Side-chain replacements in an antibody Fv modelled against a Cucurbita bHLH96-like protein

The target was a bHLH96-like transcription factor from Cucurbita, possibly a single domain of it. Its site comprised a helix, neighbouring strands and loops, and combined basic side chains with nonpolar ones.

Target sequence: MASTDRSNSSNPNNVIDIEVSMAECHARIKIRCRKFPKQLRKIVSGLHSLRLTVLQLNVSTAHQIALYSFTLKVEEDCALCSEEEISRGVYQLLCRIQEEAFSV

Starting Fv: VH: QVQLQQSGPELVKPGASVKMSCKASGYTFTSQAIGWVKQRTGQGLEWIGEIVLQDGDTYYNEKFKDKATLTADKSSNTAYMQLSSLTSEDSAVYFCARLDLSLAFAMAYWGQGTTVTVSS VL: DIELTQSPASLSASVGETVTITCRASGNIGIYIAWYQQKQGKSPQLLVYKASNLADGVPSRFSGSGSGTQYSLKINSLQPEDFGSYYCQHLYSDSDDTFGGGTKLEIK

Co-folded model of the target and the binder:
């Protein structure tokens, strides 16, 4: 199974599940996680910082769980070269965003 | 092709409220966000806040969070801003703009502005 | 909160000159800066996003640059239609005063 399903280290009850697929210079990312205020804006901004430009987004939310489906352009200067690297980079981004939300 | 059409000018009394609209066309309304900007005569631009239509969340500049209320009606492709407890400081042109996700929320498309005049 | 200090507040230049407008952030904003042009009586128009990317339809004589806390908008070979007001904006923070104070560019 290619997907990753693990708890956020600062809050073990907060599961983040990420699936990544790549084709040429594009990536599709599906994220299942707990929804926090301002989370989507912070995710989009973080993806751009990783040199993953958001082309399309679908959001579905139910019972405090968000499902984000991103279509991204992998920019030529993106340091993330594989599905595994993208998954890890996005996971670290989500952990940082959610740790900031819990720390306030 | 993308257009944001704002409602007409408003002449209102101090203490009243006003609600203005921003009707979007030429794109899928729920695919982007709508932001609002204030400009008093001869002054610069002030960011008021935004509504992210993908999840319905709103974000406000702290200066405006007790002044402005942002809403949207997805069935009519229209965003709204209500200003409450109006004073002369609220006399300004108010712009709506589309915040583009692919541009990291840069405001690529702007409405023509709604002029609000608060007079005693 | 991150503040933007835009300079100069006003600038006079002749057609054909090259001008540079600067925007300094009080904290690191990375690539999250945009530049807008506003002609009198009109809505603002996006010129540059993500620090250095030109928006669609913007002439190549415009360029944005900078990183960290220092950012510039450069206009090469100034044209009559370039006169107006210019604003920088940071976009990563939800802090107050997301726009710079503006620069009025006038014909000399």
């Amino acid at each position: 199974m290619a997907s990753t399903d693990r708890s956020n280290s600062s809050n073990p009850n907060n599961v983040i599940d990420i699936e990544v697929s790549m084709a040429e210079c594009h990536a599709r990312i599906k994220i299942r996680c707990r929804k926090f205020p301002k989370q989507l804006r912070k995710i989009v901004s973080g993806l751009h910082s990783l040199r993953l430009t958001v082309l399309q987004l679908n959001v579905s939310t139910a019972h405090q769980i968000a499902l984000y489906s991103f279509t991204l352009k992998v920019e030529e200067d993106c340091a993330l070269c594989s599905e595994e690297e993208i998954s890890r980079g996005v996971y670290q981004l989500l952990c940082r965003i959610q740790e900031e939300a819990f720390s306030v | 092709q993308v257009q944001l059409q704002q409602s007409g000018p408003e002449l209102v009394k101090p203490g009243a409220s006003v609600k203005m609209s921003c009707k979007a066309s030429g794109y899928t309304f729920t695919s982007q966000a709508i932001g609002w900007v204030k400009q008093r005569t001869g002054q610069g631009l002030e960011w008021i806040g935004e509504i992210v239509l993908q999840d319905g969340d709103t974000y406000y500049n702290e200066k405006f969070k007790d002044k402005a209320t942002l809403t949207a009606d997805k069935s009519s492709n229209t965003a709204y801003m209500q200003l409450s407890s109006l004073t002369s400081e609220d006399s300004a042109v108010y712009f709506c703009a589309r915040l583009d996700l692919s541009l990291a929320f840069a405001m690529a498309y702007w409405g023509q502005g709604t002029t609000v005049t608060v007079s005693s | 909160d991150i503040e933007l200090t835009q300079s100069p507040a006003s600038l006079s230049a002749s057609v054909g000159e090259t001008v540079t407008i600067t925007c300094r952030a009080s904290g690191n904003i990375g690539i999250y800066i945009a530049w807008y042009q506003q002609k009198q009586g009109k809505s603002p128009q996006l010129l540059v996003y993500k620090a250095s990317n030109l928006a669609d339809g913007v002439p190549s004589r415009f360029s944005g640059s900078g990183s960290g806390t220092q950012y510039s908008l450069k206009i090469n070979s100034l044209q009559p239609e370039d006169f107006g007001s210019y604003y920088c904006q940071h976009l990563y923070s939800d802090s107050d005063d997301t726009f710079g104070g503006g620069t009025k560019l006038e014909i000399k």

HC and LC denote the binder's heavy and light chains, each numbered sequentially. All structures and outcomes came from computational prediction, and none was measured.

In the starting model, acidic binder residues paired with target Lys35, Lys38 and Arg41. CDR-H3 lay against target Val44, His48, Val54 and Leu57, while the light chain reached target Ser45, Ser49 and Thr53. Each mutant was made from the best design so far and compared with it.

Under HC Leu101Thr and LC Lys50Asn, predicted affinity went down sharply. No reliable binding arrangement emerged. HC Leu101 had covered target Val44, Val54 and Leu57, and LC Lys50 had hydrogen-bonded to target His48 and Thr53. Both new side chains were shorter and may have fallen short of these partners.

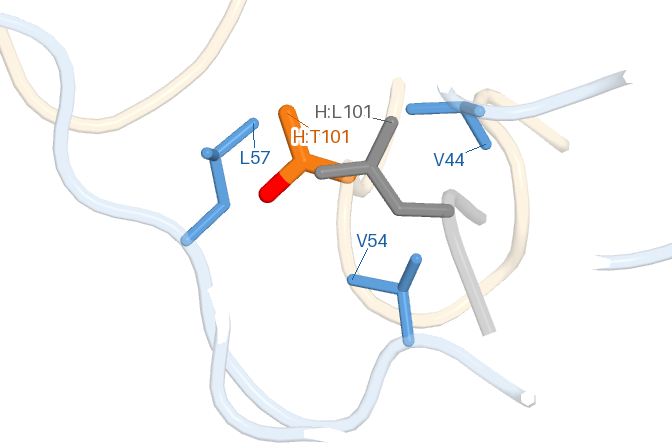
HC Leu101Thr near target Val44, Val54 and Leu57, with the old side chain gray, the new one orange and target residues blue. These views use one predicted model apiece and draw its polar contacts as dashes; only those that persist from model to model count as bonds in the text.

HC Leu101Tyr and Phe105Tyr were evaluated together, and the mutant was predicted to bind more tightly. HC Tyr101 kept leucine's nonpolar partners and its backbone hydrogen bond to target His48, and HC Tyr105 stayed against target Arg41 and Val44. Elsewhere, HC Asp55 paired with target Lys35 and LC Ser93 met target Arg41 and Lys42, while LC Asp94 left target Lys38. The rings may have filled the surface better. Both replacements were kept.

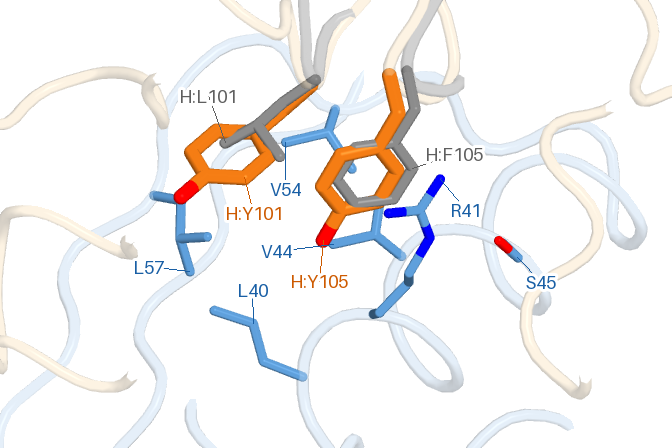
HC Leu101Tyr and Phe105Tyr with target Arg41, Val44, Val54 and Leu57.

Modelled binding after HC Tyr59Lys and Tyr101His deteriorated greatly, and the Fv could not be placed with certainty. Lysine brought positive charge to a position that had rested on target Lys38, and histidine offered a smaller, more polar ring to the nonpolar patch. Either could have been responsible.

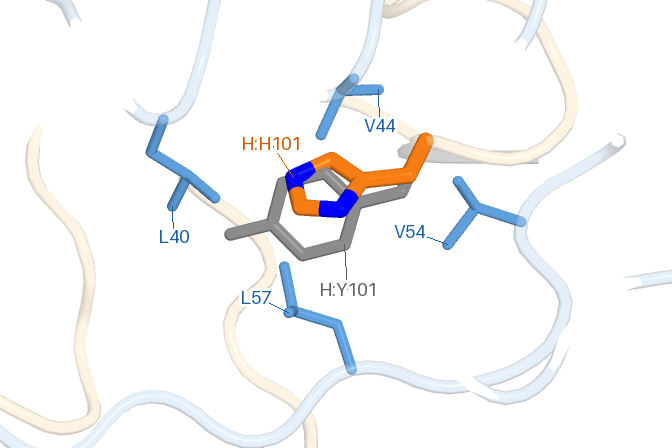
HC Tyr101His, laid onto the earlier design's pose, with target Leu40, Val44, Val54 and Leu57.

With HC Tyr105Leu and LC Leu91Ile, computed affinity fell. HC Leu105 still met target Arg41 but no longer Val44, suggesting that a ring spanned the two better. LC residue 91 only grazed target Arg41 in either form. LC Ser93 also lost its contacts, while LC Asp94 reached target Lys42.

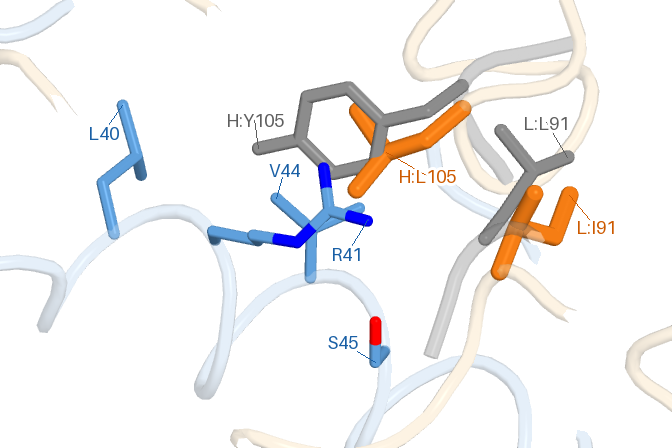
HC Tyr105Leu and LC Leu91Ile with target Leu40, Arg41, Val44 and Ser45.

The mutant bearing HC Tyr101Phe and LC Leu91Asp was predicted to be a far looser binder. It gave no dependable complex. Phenylalanine removed only a hydroxyl over the nonpolar patch, where leucine had managed without one. Suspicion therefore fell more on the aspartate, a possibly buried charge at the edge of target Arg41, although neither was tested alone.

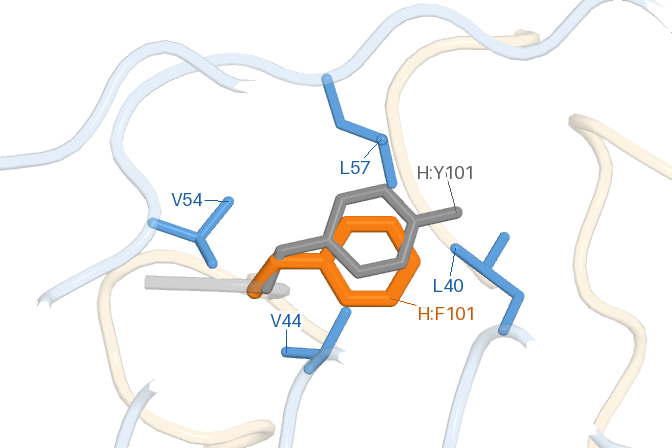
HC Tyr101Phe with target Leu40, Val44, Val54 and Leu57.

After HC Ala104Lys and Tyr105Arg, predicted binding worsened severely, with no settled placement. HC Ala104 had sat against target His48, and HC Tyr105 against target Arg41 and Val44. Two long, positively charged side chains probably suited this already basic helix poorly.

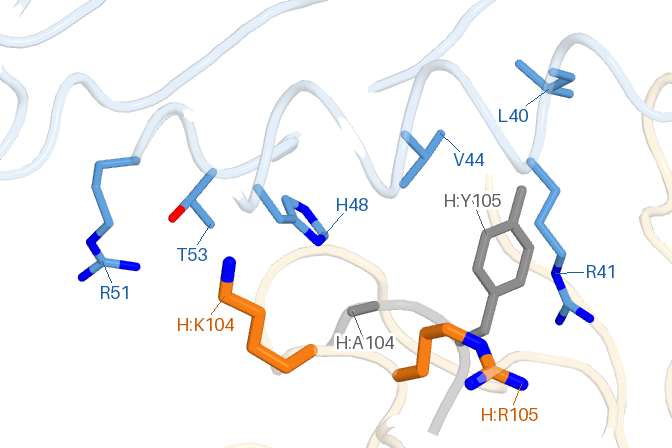
HC Ala104Lys and Tyr105Arg with target Arg41, Val44, His48 and Arg51.

Under HC Glu50Gln and Gln54Thr, expected affinity dropped steeply. The model left the binding arrangement unresolved. The first replacement removed the charge that had paired with target Arg41. The second shortened a residue that had hydrogen-bonded to the backbone of target Leu57 and lain against Val59, perhaps putting that strand out of reach.

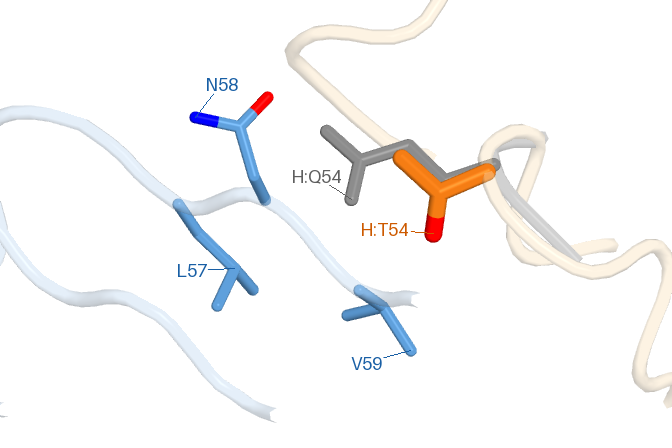
HC Gln54Thr with target Leu57, Asn58 and Val59.

HC Glu50Gln was next paired with HC Tyr59Asn, giving a mutant predicted to bind about as tightly as the best design so far. A hydrogen bond replaced the salt bridge to target Arg41, and HC Asn59 only brushed target Lys38, on which tyrosine had rested. This tolerance pointed to HC Gln54Thr in the preceding loss, without proving it. Neither replacement was kept.

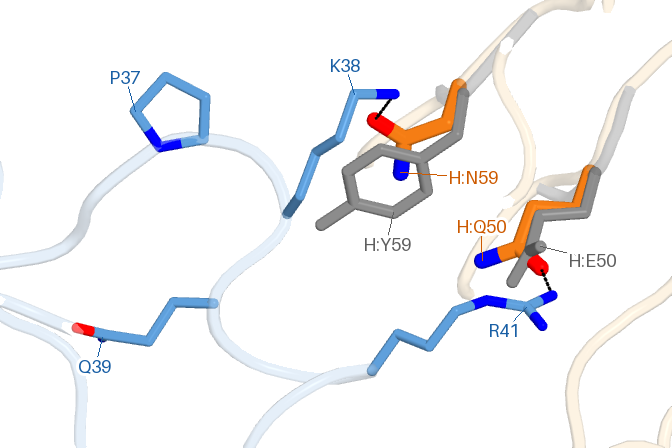
HC Tyr59Asn and Glu50Gln with target Pro37, Lys38, Gln39 and Arg41.

Computed binding after LC Asp97Glu alone deteriorated greatly. Yet glutamate preserved aspartate's salt bridge to target Arg41, lay against that residue and added a bridge to target Lys38. The contacts did not explain the loss.

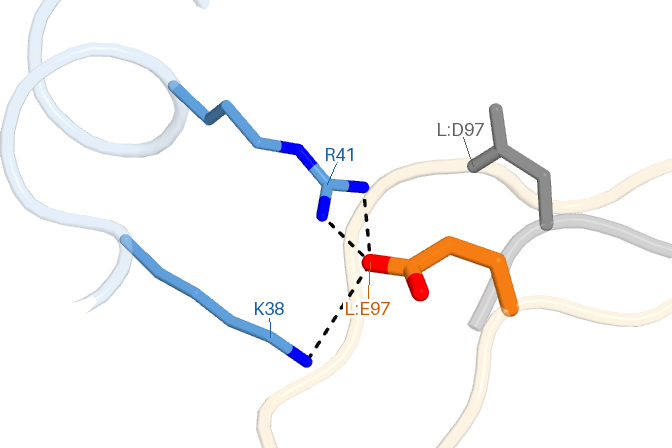
LC Asp97Glu with target Lys38 and Arg41.

With HC Gln54Leu and Asp55Trp, predicted affinity declined drastically, and no trustworthy complex formed. Leucine had no side-chain group able to bond to the backbone of target Leu57. Tryptophan put bulk beside target Val59 and gave up the charge that had paired with target Lys35. CDR-H2 may have needed polar residues here.

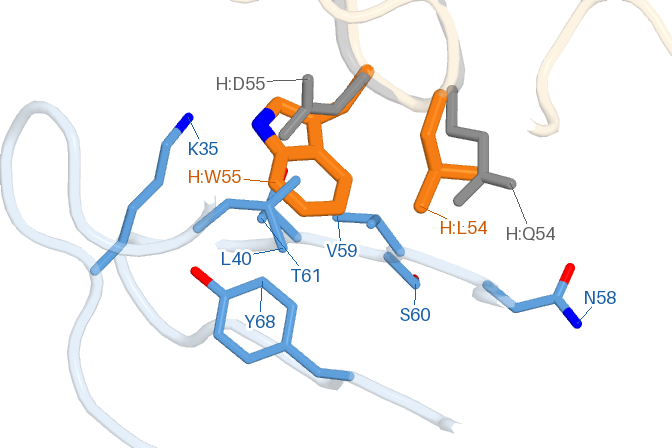
HC Asp55Trp and Gln54Leu, laid onto the earlier design's pose, with target Lys35, Asn58, Val59 and Thr61.

The combination of HC Asp55Tyr and LC Ser95Trp was predicted to bind much more loosely. Its position on the target was uncertain. A ring again replaced the partner of target Lys35, and another replaced a small serine at the fringe of target Lys38. Crowding at either place was plausible, as was an effect of the lost charge.

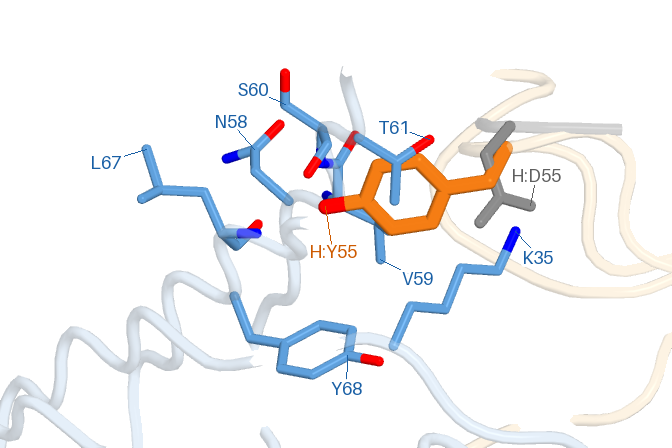
HC Asp55Tyr, laid onto the earlier design's pose, with target Lys35, Val59, Thr61 and Tyr68.

Modelled binding after LC Tyr92Gly improved. The tyrosine had made no consistent target contact, whereas the glycine backbone hydrogen-bonded to target Arg41. LC Ile31 also reached target His48, though LC Ser93 left target Arg41. Removing the side chain may have let CDR-L3 settle more favorably against the helix. The replacement was carried forward.

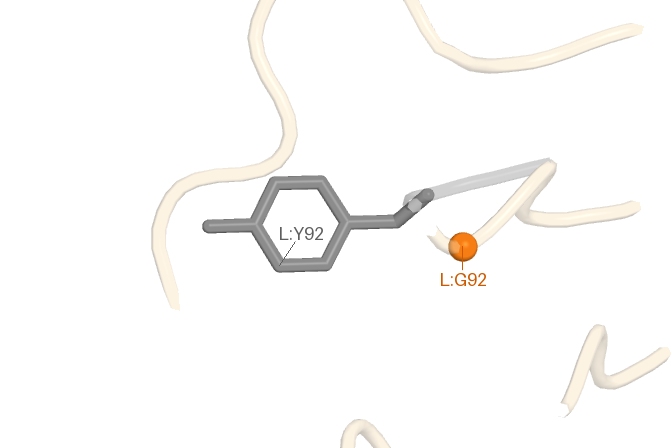
LC Tyr92Gly, with no target residue near enough to be drawn.

Under HC Tyr101Leu and Tyr105Phe, which restored the starting residues, predicted affinity went down. Both positions kept the same partners. CDR-H2, however, shifted: HC Gln54 lost its backbone bonds to target Leu57 and Val59 and its contact with Asn58, while its neighbours gained contacts with target Lys38, Leu40 and Arg41. The tyrosine pair may thus have helped indirectly, by positioning the Fv against the strand.

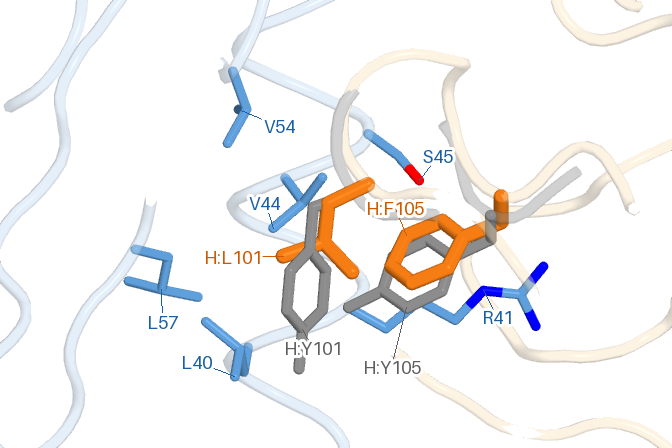
HC Tyr101Leu and Tyr105Phe with target Arg41, Val44, Val54 and Leu57.

HC Leu103Asp and LC Gly92Glu together gave a far weaker predicted binder. No well-defined complex was obtained. HC Leu103 had made no lasting target contact but might have supported its loop. Glutamate returned a side chain to the position whose backbone had bonded to target Arg41. Even at this basic site, adding acids was no assurance of a gain.

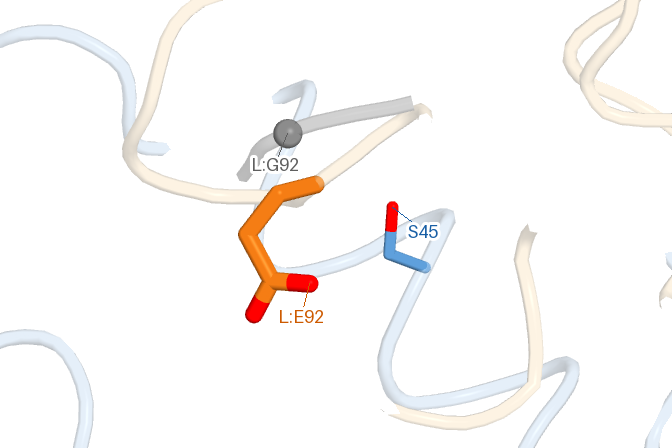
LC Gly92Glu, laid onto the earlier design's pose, with target Ser45.

After HC Ser102Lys and LC Tyr32Ile, expected binding remained comparable. Lysine reached target Leu55, where serine had only skirted His48, Thr53 and Val54. Isoleucine gave up tyrosine's hydrogen bonds to target Ser45 and Ser49 and made only glancing contact. The backbone bond to target Arg41 passed from LC Gly92 to LC Leu91. Gains and losses may have cancelled, and the mutant was set aside.

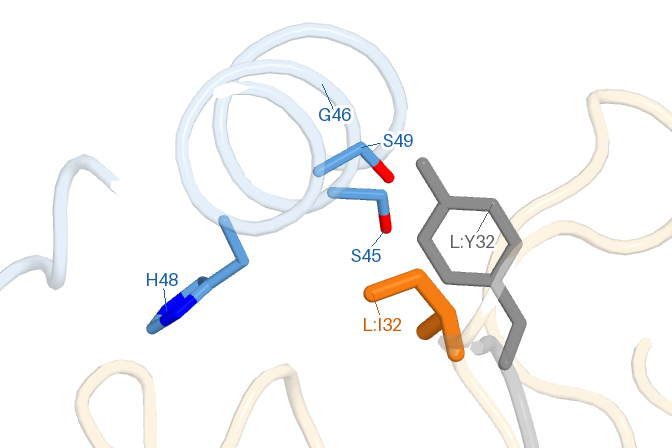
LC Tyr32Ile with target Ser45, Gly46, His48 and Ser49.

With LC Ile29Val and Tyr32Leu, computed affinity rose. LC residue 29 had no regular target contact before or after. LC Leu32 lost tyrosine's hydrogen bonds but, unlike isoleucine, stayed against target Ser45. LC Ile31 moved from target His48 to Arg51. Target Arg41 gained contact with HC Tyr59, exchanged LC Gly92 for LC Leu91 as its backbone partner, and lost its bridge to LC Asp97. A closer fit along the helix was possible, but neither replacement could be credited separately. Both were retained.

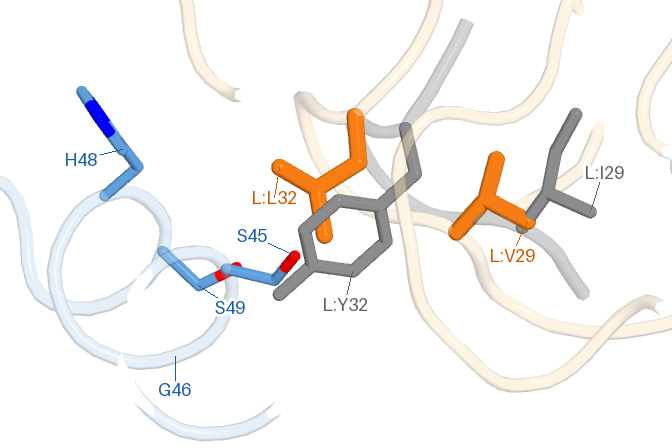
LC Tyr32Leu and Ile29Val with target Ser45, Gly46, His48 and Ser49.

The LC Ser93Glu mutant was predicted to bind about as well as the best design so far. Serine had touched target Arg41 and Lys42, while glutamate touched only Lys42 and formed no salt bridge. LC Asp96 also lost its bridge to target Lys38. The added charge apparently brought no net benefit and was not adopted.

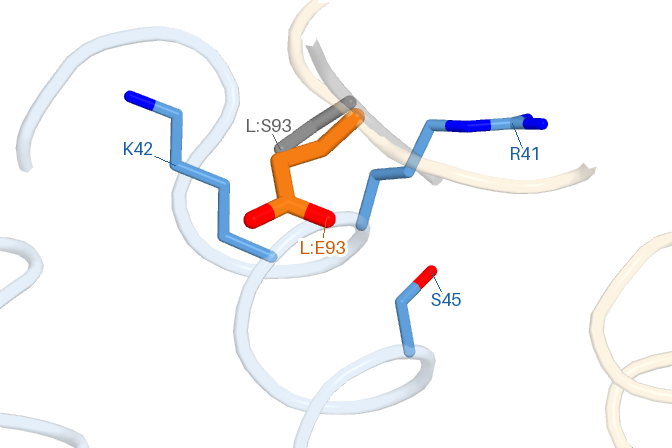
LC Ser93Glu with target Arg41, Lys42 and Ser45.

Predicted binding after HC Asp55Glu held steady. Aspartate had by now been contacting only target Val59. Glutamate also paired with target Lys35, touched Ser60 and hydrogen-bonded to Thr61. HC Gln54 and Asp57 lost close contact with target Val59 and Lys35 respectively, which may have offset these gains. Aspartate was retained.

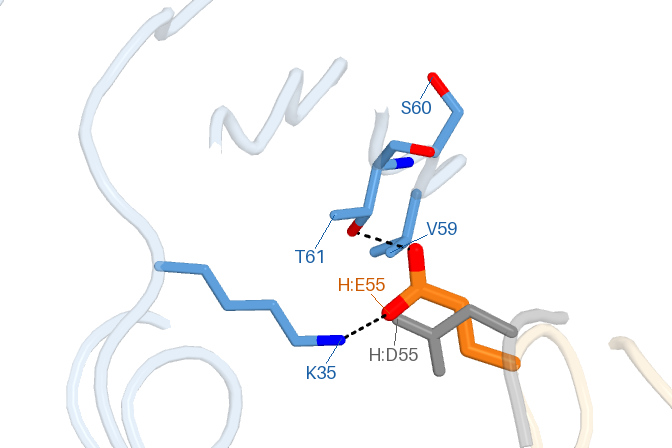
HC Asp55Glu with target Lys35, Val59, Ser60 and Thr61.

The best design overall carried HC Leu101Tyr and Phe105Tyr with LC Ile29Val, Tyr32Leu and Tyr92Gly. It was predicted to bind far more tightly than the starting Fv, through a well-defined modelled interface.

Final Fv: VH: QVQLQQSGPELVKPGASVKMSCKASGYTFTSQAIGWVKQRTGQGLEWIGEIVLQDGDTYYNEKFKDKATLTADKSSNTAYMQLSSLTSEDSAVYFCARLDYSLAYAMAYWGQGTTVTVSS VL: DIELTQSPASLSASVGETVTITCRASGNVGILIAWYQQKQGKSPQLLVYKASNLADGVPSRFSGSGSGTQYSLKINSLQPEDFGSYYCQHLGSDSDDTFGGGTKLEIK

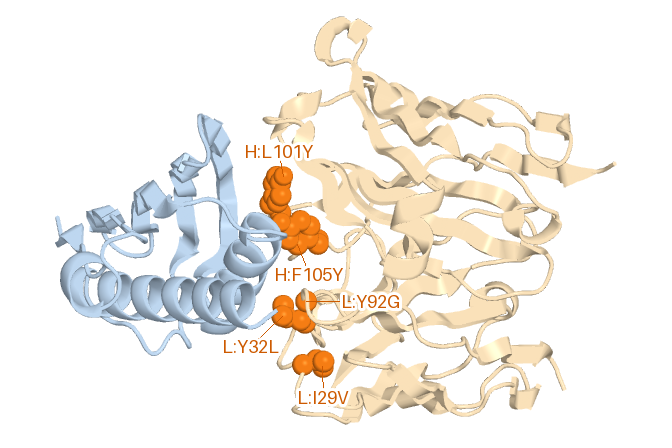
The whole final complex, with the target pale blue, the binder pale orange and side chains differing from the start as orange spheres.

At the centre of this site, the predictions favored tyrosines at HC 101 and 105 as a pair, covering target Val44, Leu57 and Arg41, with HC Ala104 small against target His48. Along the target strand they favored HC Gln54, which bonded to the backbone of Leu57 and Val59, and either aspartate or glutamate at HC 55. On the light chain they favored glycine at 92 and leucine at 32 together with valine at 29, while LC Lys50 kept its bonds to target His48 and Thr53. HC Glu50, HC Asp57 and LC Asp96 met the charges of target Arg41, Lys35 and Lys38, although a mutant with neutral glutamine at HC 50 fared about as well.

The predictions disfavored lengthening LC Asp97 to glutamate. They also went against mutants with positive charges at HC 104 and 105, threonine or histidine at HC 101, rings at HC 55, or acids at LC 91 or 92, though each of these involved two replacements at once. Overall they favored a close fit to the helix and strand over additional charges or contacts.